The binder, a nanobody, covers a mostly helical surface of a Syntaxin-71-like protein from Pentapetalae, where acidic side chains lie among leucines and aromatic rings. All structures and binding outcomes here come from a structure prediction model, not from measurement.

Target sequence: MSVIDILTRVDAIYKKYEKYDIEKQKDSNIVGDDAFARLYTAVEFDIEAALQKAETASQEKSRASAMAINVEIRRTKARLLDEVPKLQRLAVKKLKSFSARLESEKVMWWST

Starting nanobody: EVQLVESGGGLVQAGGSLRLSCVASGITVSENRIAWYRQPPGNERDWVATIGLLLTMYADSVKGRFTVSRDNAKNTLYLQMNSLEPEDTATYYCWDYRNRIWGQGTLVTVSS

Computed backbone of the complex, before any changes:
């Protein structure tokens, strides 16, 4: 799995998460305490680092230096692959919480 | 087809400001991770800034002087460069991570 494949999967997870955050109209009001947002921030940094190293390696004239950079890229990819399932689980957790709130609001509407 | 077109480069005095544009087609700037890179004369491309889906990240050398923003209506990414220094002289490129597409570049020359 390439870094671009990992990026594509991570972006799809984020777009689903972002959709529910917008629909909720941010009534909870504390963005920095969101476990999904905190992990996604770390994932974004790791993806950026891997992509920058890949660009550096493509320009590197020394075979030894390019190999060293590619070792670092592989290390970062391994970390990303461990983090993607965690990110997906947090996104699913957010979806369940949003759905429960939506059902609660429907019941409140009907009881008035 | 994905295409990125940079513009806004030119000659500017040290301490001055310049705004670069990156017009995208084939992708939506609000849904994609796009970066600014620069290539000083005779040197490799260096990372400048990335606007991700959540974070905007800057190289240490430009923090506090450069700002990236999106204009979704024009499908355009901007790089606002303030307090320019001669060391900022380079060809500036935007780069789409997912499709691995570079723009043609726009030359910025900062004179003392």
């Amino acid at each position: 799995m390439s870094v671009i494949d990992i990026l594509t999967r991570v972006d799809a997870i984020y777009k689903k998460y972002e959709k529910y955050d917008i629909e909720k109209q941010k009534d909870s009001n504390i963005v920095g305490d969101d476990a999904f947002a905190r992990l996604y921030t770390a994932v974004e940094f790791d993806i950026e680092a891997a992509l920058q190293k890949a660009e550096t390696a493509s320009q590197e004239k020394s075979r030894a230096s390019a190999m060293a950079i590619n070792v670092e890229i592989r290390r970062t990819k391994a970390r990303l692959l461990d983090e993607v399932p965690k990110l997906q689980r947090l996104a699913v957790k957010k979806l369940k919480s949003f759905s429960a709130r939506l059902e609660s609001e429907k019941v409140m509407w009907w009881s008035t | 087809e994905v295409q990125l077109v940079e513009s806004g480069g030119g000659l500017v005095q040290a301490g001055g400001s310049l705004r670069l544009s990156c017009v995208a087609s084939g992708i939506t700037v609000s849904e994609n991770r796009i970066a600014w890179y620069r290539q000083p004369p005779g040197n490799e491309r260096d990372w400048v800034a990335t606007i991700g889906l959540l974070l905007t990240m800057y190289a240490d050398s430009v923090k506090g002087r450069f700002t990236v923003s999106r204009d979704n209506a024009k499908n355009t990414l901007y790089l606002q460069m303030n307090s320019l220094e001669p060391e900022d002289t380079a060809t500036y490129y935007c780069w789409d991570y997912r499709n691995r597409i570079w723009g043609q570049g726009t030359l910025v020359t900062v004179s003392s």

Residues are numbered sequentially along each chain, not by an antibody scheme. Each round changes the running best, initially the starting nanobody, and is compared with it.

## Round 1: Position 52

What happens when Gly52 changes to Ala in the binder's CDR2 loop?

Prediction: The variant is far less likely to bind, by the model, and is dropped. Gly52 only grazes target Glu44. The variant has no reliable placement, so contacts cannot explain the cost of one methyl group.

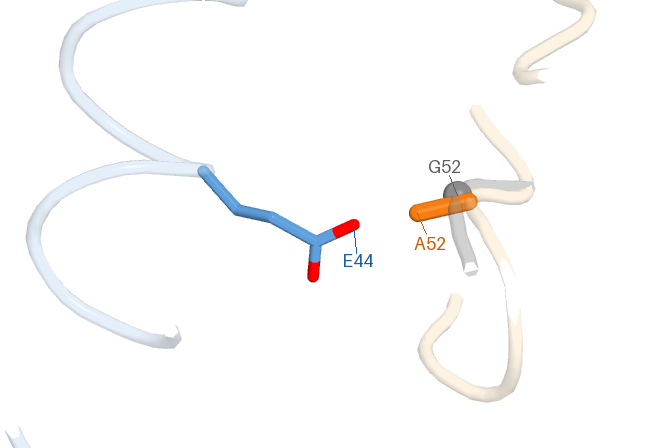
Gly52 to Ala, overlaid on the earlier pose, with the old residue gray, the new one orange and target Glu44 blue. The close-ups each come from a single predicted structure, whose polar contacts are dashed; the description keeps to bonds found in a majority of the models.

## Round 2: Positions 33 and 98

What about Arg33 to Lys in CDR1 with Arg98 to Glu in CDR3?

Prediction: A much weaker binder is expected, and neither change stays. Both arginines form salt bridges with target Asp11. No dependable pose emerges, but Glu98 would plausibly turn attraction into repulsion.

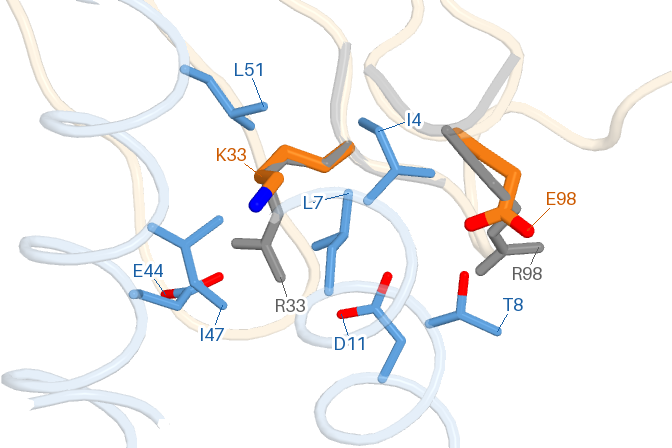
Arg33 to Lys and Arg98 to Glu, overlaid on the earlier pose near target Leu7, Asp11 and Glu44.

## Round 3: Position 54

How does Leu54 to Ile in CDR2 fare?

Prediction: It is expected to give a weaker binder, so leucine stays. Leu54 rests against target Tyr14 and Tyr40, and its backbone hydrogen-bonds to target Glu44. The variant's placement is uncertain; isoleucine's branch near the backbone may disturb this fit.

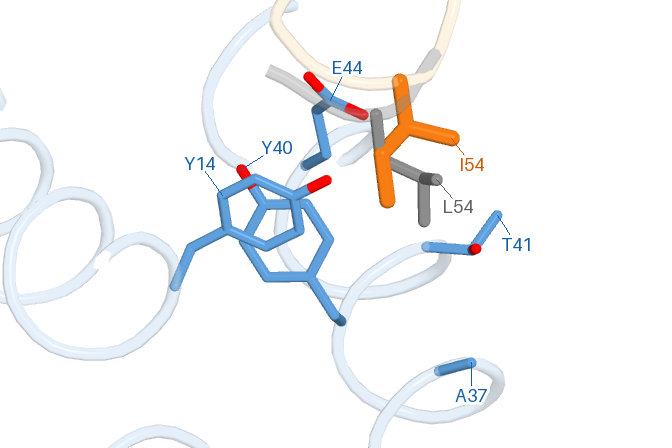
Leu54 to Ile beside target Tyr14, Tyr40 and Glu44.

## Round 4: Position 33

What does Arg33 to Lys do alone?

Prediction: By the model, binding is far less likely, and arginine remains. Arg33 touches target Leu7 and pairs with both Asp11 and Glu44. Lysine keeps the charge but yields no trustworthy pose, suggesting that arginine's reach and broad hydrogen-bonding tip matter.

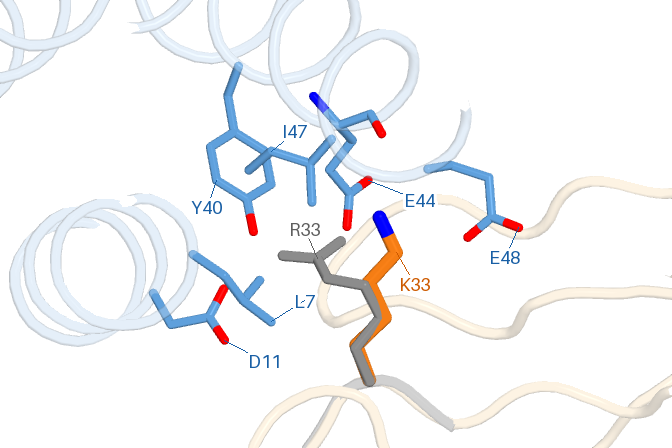
Arg33 to Lys, overlaid on the earlier pose near target Leu7, Asp11 and Glu44.

## Round 5: Positions 31 and 97

What follows from Glu31 to Leu in CDR1 and Tyr97 to Leu in CDR3?

Prediction: The design is expected to be a much weaker binder and is discarded. Glu31 bonds to target Lys15 through its backbone, while Tyr97 hydrogen-bonds to target Glu48 and touches Leu51. Losing the tyrosine hydroxyl may hurt, but the pose is uncertain and the changes cannot be separated.

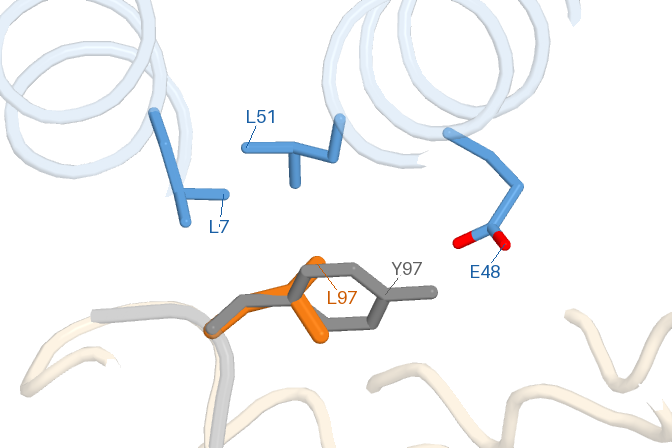
Tyr97 to Leu, overlaid on the earlier pose near target Leu7, Glu48 and Leu51.

## Round 6: Positions 33 and 97

What if the binder trades side chains, with Arg33 to Tyr and Tyr97 to Arg?

Prediction: The model makes binding far less likely, and the swap is dropped. No reliable complex forms despite the unchanged net charge. Arg33's salt bridges to target Asp11 and Glu44 probably depend on where that charge sits.

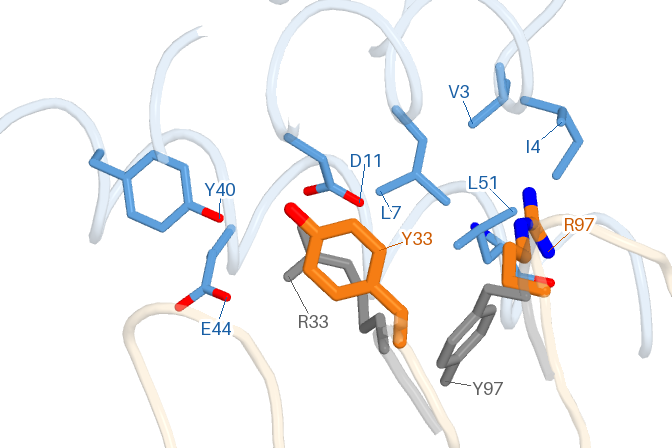
Arg33 to Tyr and Tyr97 to Arg, overlaid on the earlier pose near target Asp11, Glu44 and Leu51.

## Round 7: Positions 53 and 55

How does CDR2 respond to Leu53 to Pro and Leu55 to Thr?

Prediction: The variant is about as likely to bind, by the model, and the running best stands. Pro53 touches target Tyr14 and Tyr40 but lacks Leu53's backbone hydrogen bonds. Thr55 loses contact with target Phe45 and adds a hydrogen bond to Glu44. Gains and losses appear to cancel.

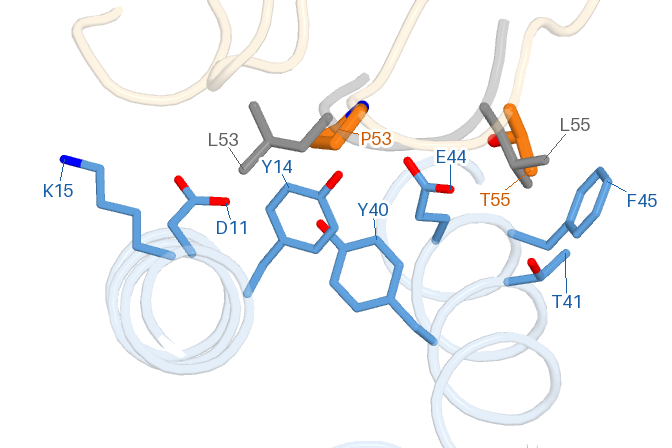
Leu53 to Pro and Leu55 to Thr near target Tyr14, Tyr40, Glu44 and Phe45.

## Round 8: Positions 53, 54 and 57

What comes of Leu53 to Ile, Leu54 to Ile and Met57 to Tyr, all in CDR2?

Prediction: A far weaker binder is expected, and nothing carries forward. The original leucines contact target Tyr14, and Met57 lies against target Phase45 and Glu48. The variant cannot be placed reliably. Ile54, unfavorable alone, is a likely contributor.

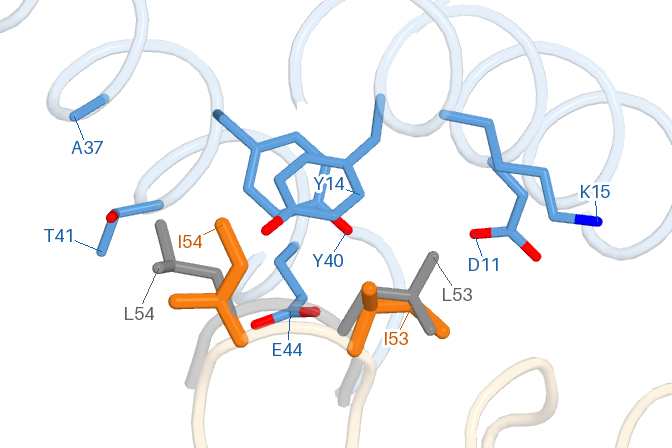
Leu53 to Ile and Leu54 to Ile near target Tyr14, Tyr40 and Glu44.

## Round 9: Position 55

What is the effect of Leu55 to Asn in CDR2?

Prediction: Binding becomes much less likely, by the model, so leucine stays. Leu55 nestles against target Thr41, Glu44 and Phe45; asparagine gives no credible pose. Since threonine is tolerated alongside Pro53, shape or context may matter more than polarity alone.

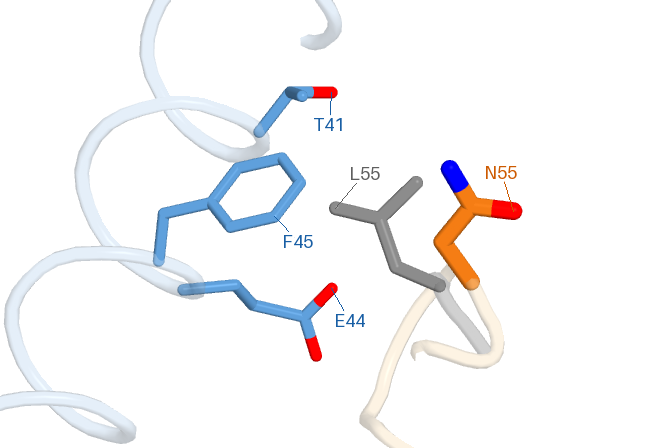
Leu55 to Asn, overlaid on the earlier pose near target Thr41, Glu44 and Phe45.

## Round 10: Positions 52 and 53

What about Gly52 to Arg with Leu53 to Asn in CDR2?

Prediction: This is expected to be a stronger binder and becomes the running best. Where glycine offered little, Arg52 forms a salt bridge with target Asp11, though close to the positive Lys15. Asn53 keeps leucine's contact with target Tyr14 and hydrogen-bonds to Tyr40. Binder Arg33 exchanges target Asp11 for Glu48. Polar partners seem to suit this patch, though this round isolates neither change.

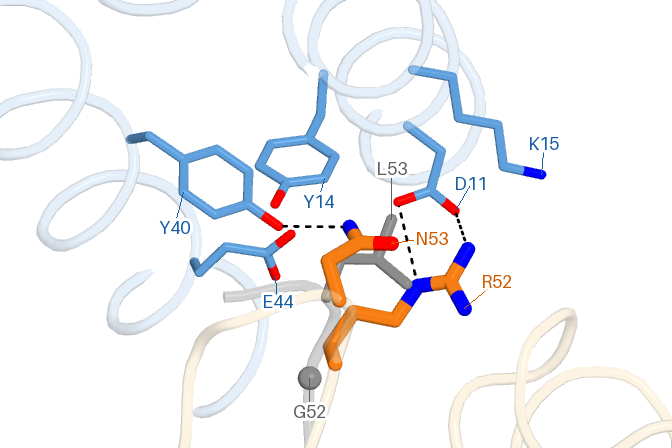
Gly52 to Arg and Leu53 to Asn near target Asp11, Tyr14, Lys15 and Tyr40.

## Round 11: Position 97

How does Tyr97 to Glu in CDR3 fare?

Prediction: The variant is less likely to bind, by the model, and tyrosine stays. Glu97 still touches target Leu51, but tyrosine's hydrogen bond to target Glu48 gives way to two neighboring negative charges, which probably repel.

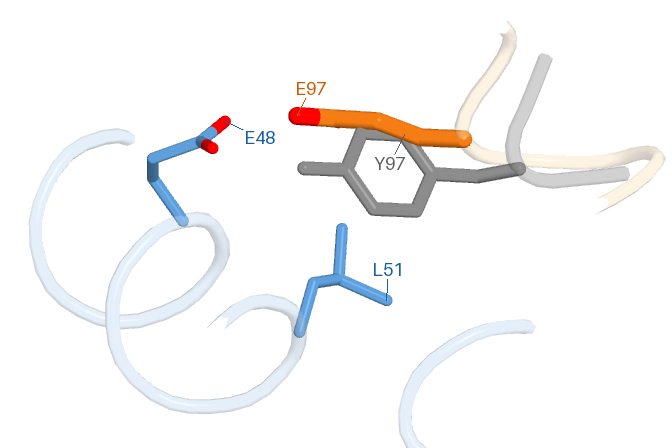
Tyr97 to Glu beside target Glu48 and Leu51.

## Round 12: Position 52

What does Arg52 to Ala do in CDR2?

Prediction: A stronger binder is expected, making this the running best. Ala52 gives up the salt bridge to target Asp11, avoids the like charge of Lys15 and sits against Glu44. Binder Asn53 now hydrogen-bonds to target Asp11, perhaps because it has more room. This design differs from the round 1 variant only by Asn53, so alanine's effect appears to depend on its neighbor.

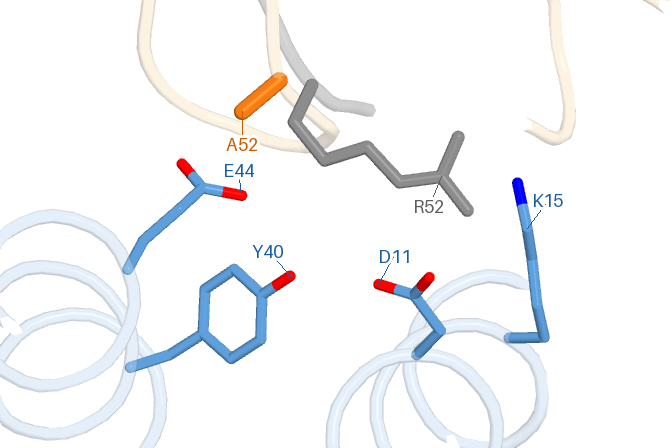
Arg52 to Ala near target Asp11, Lys15 and Glu44.

## Round 13: Position 54

With Ala52 and Asn53 in the binder, how does Leu54 to Ile fare?

Prediction: By the model, the variant is far less likely to bind, and it is dropped. Leu54 still contacts target Tyr14, Tyr40 and Glu44, and isoleucine again leaves the pose uncertain. Losses in two backgrounds suggest that leucine's shape matters.

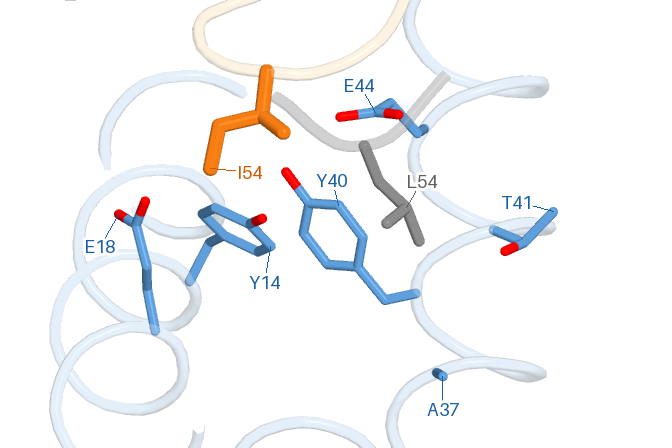
Leu54 to Ile, overlaid on the earlier pose near target Tyr14, Tyr40 and Glu44.

## Round 14: Positions 57, 95 and 98

What follows from Met57 to Tyr in CDR2, with Trp95 to Leu and Arg98 to Asn in CDR3?

Prediction: The design is more likely to bind, by the model, and becomes the running best. Tyr57 keeps methionine's contacts with target Phe45 and Glu48 and adds a hydrogen bond to Glu44. Leu95 settles against target Glu55, which tryptophan only brushed. Asn98 hardly reaches the target, giving up arginine's bonds to Thr8 and Asp11. Closer fit may outweigh that loss, but no single change can take the credit.

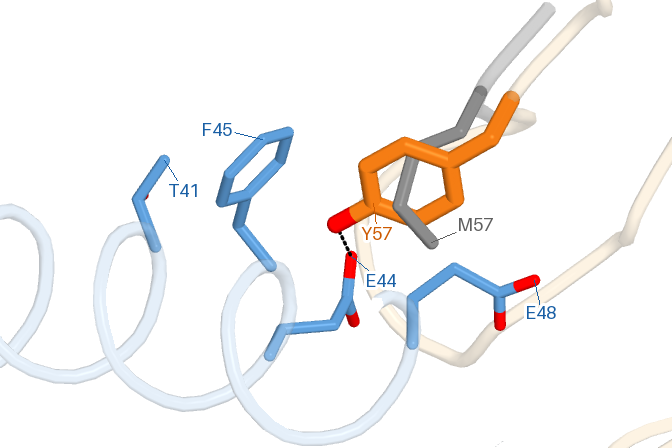
Met57 to Tyr beside target Glu44, Phe45 and Glu48.

## Round 15: Positions 50, 57 and 97

What if the binder takes Thr50 to Arg, Tyr57 to Arg and Tyr97 to Arg?

Prediction: It is expected to be a much weaker binder and is discarded. Thr50 and Tyr57 hydrogen-bond to target Glu48 and Glu44 respectively, and Tyr97 touches target Leu51. The arginines yield no dependable pose, suggesting that opposite charge cannot replace fit.

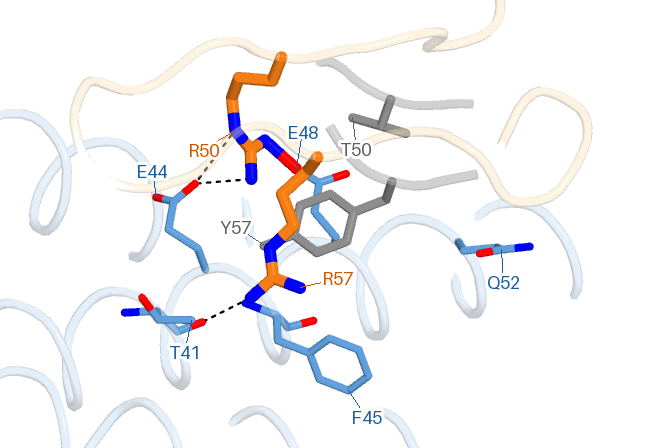
Thr50 to Arg and Tyr57 to Arg near target Glu44, Phe45 and Glu48.

## Round 16: Positions 95 and 100

How does CDR3 respond to Leu95 to Pro and Arg100 to Asn?

Prediction: The model finds binding far less likely, and neither change stays. Leu95 contacts target Glu55, and Arg100 contacts target Ile4. Proline may distort the base of the loop, but without a reliable pose the cause is unresolved.

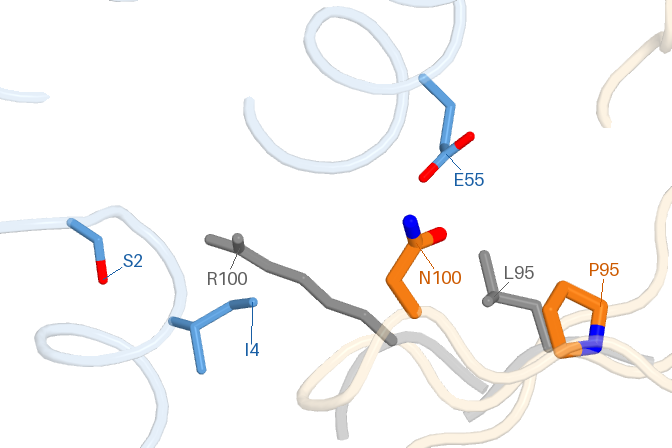
Leu95 to Pro and Arg100 to Asn, overlaid on the earlier pose near target Ile4 and Glu55.

## Round 17: Positions 57 and 97

What comes of Tyr57 to Arg and Tyr97 to Gly in the binder?

Prediction: A far weaker binder is expected, and the running best stands. The nanobody docks differently: Arg57 pairs with target Glu18 near the positive Lys15, and the Gly97 backbone bonds to target Gln25. The two rings, previously against target Phe45 and Leu51, may help hold the earlier pose.

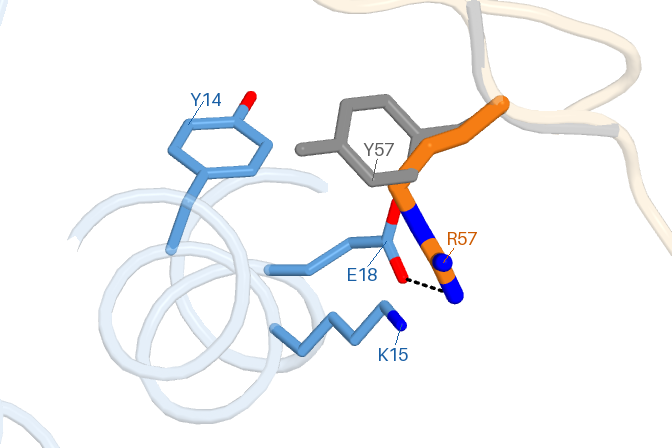
Tyr57 to Arg near target Tyr14, Lys15 and Glu18, with the old binder overlaid on the new pose.

## Which design comes out best?

The round 14 design is expected to be a far stronger binder than the start. It carries Gly52 to Ala, Leu53 to Asn, Met57 to Tyr, Trp95 to Leu and Arg98 to Asn, and its interface is confidently predicted.

Final sequence: EVQLVESGGGLVQAGGSLRLSCVASGITVSENRIAWYRQPPGNERDWVATIANLLTYYADSVKGRFTVSRDNAKNTLYLQMNSLEPEDTATYYCLDYNNRIWGQGTLVTVSS

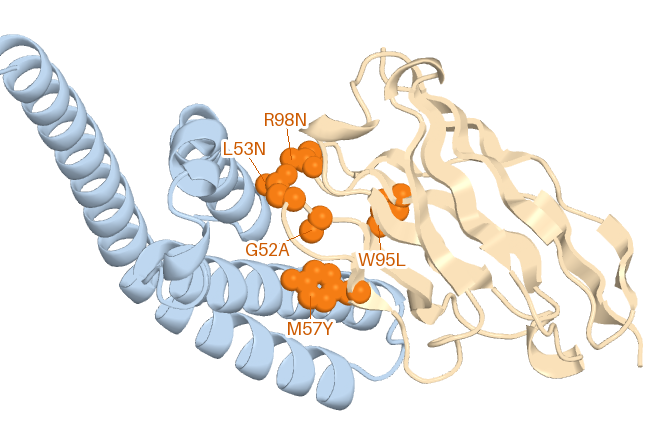
The final complex, with the target pale blue, the binder pale orange and side chains that differ from the start as orange spheres.

## What does this target want from a binder?

The predictions favor a CDR2 fitted around target Glu44, which hydrogen-bonds to the backbone of binder residues 53 to 55. Small Ala52 works beside polar Asn53, which bonds to target Asp11 and Tyr40, followed by leucines at 54 and 55. Binder Thr50 and Tyr57 offer hydroxyls to the target's glutamates, and the Tyr57 ring covers target Phe45.

Elsewhere, they favor arginine at binder position 33, pairing with target Glu48, and tyrosine at 97 against target Leu51. Binder Leu95 and framework Tyr37 extend the interface to target Glu55.

They disfavor lysine at binder position 33, isoleucine at 54, asparagine at 55, glutamate at 97 and Ala52 beside Leu53. Combinations that put proline at 95 or replace interface tyrosines with arginine also fare poorly: although this surface is acidic, shape and well-placed hydrogen bonds appear to count for more than added positive charge.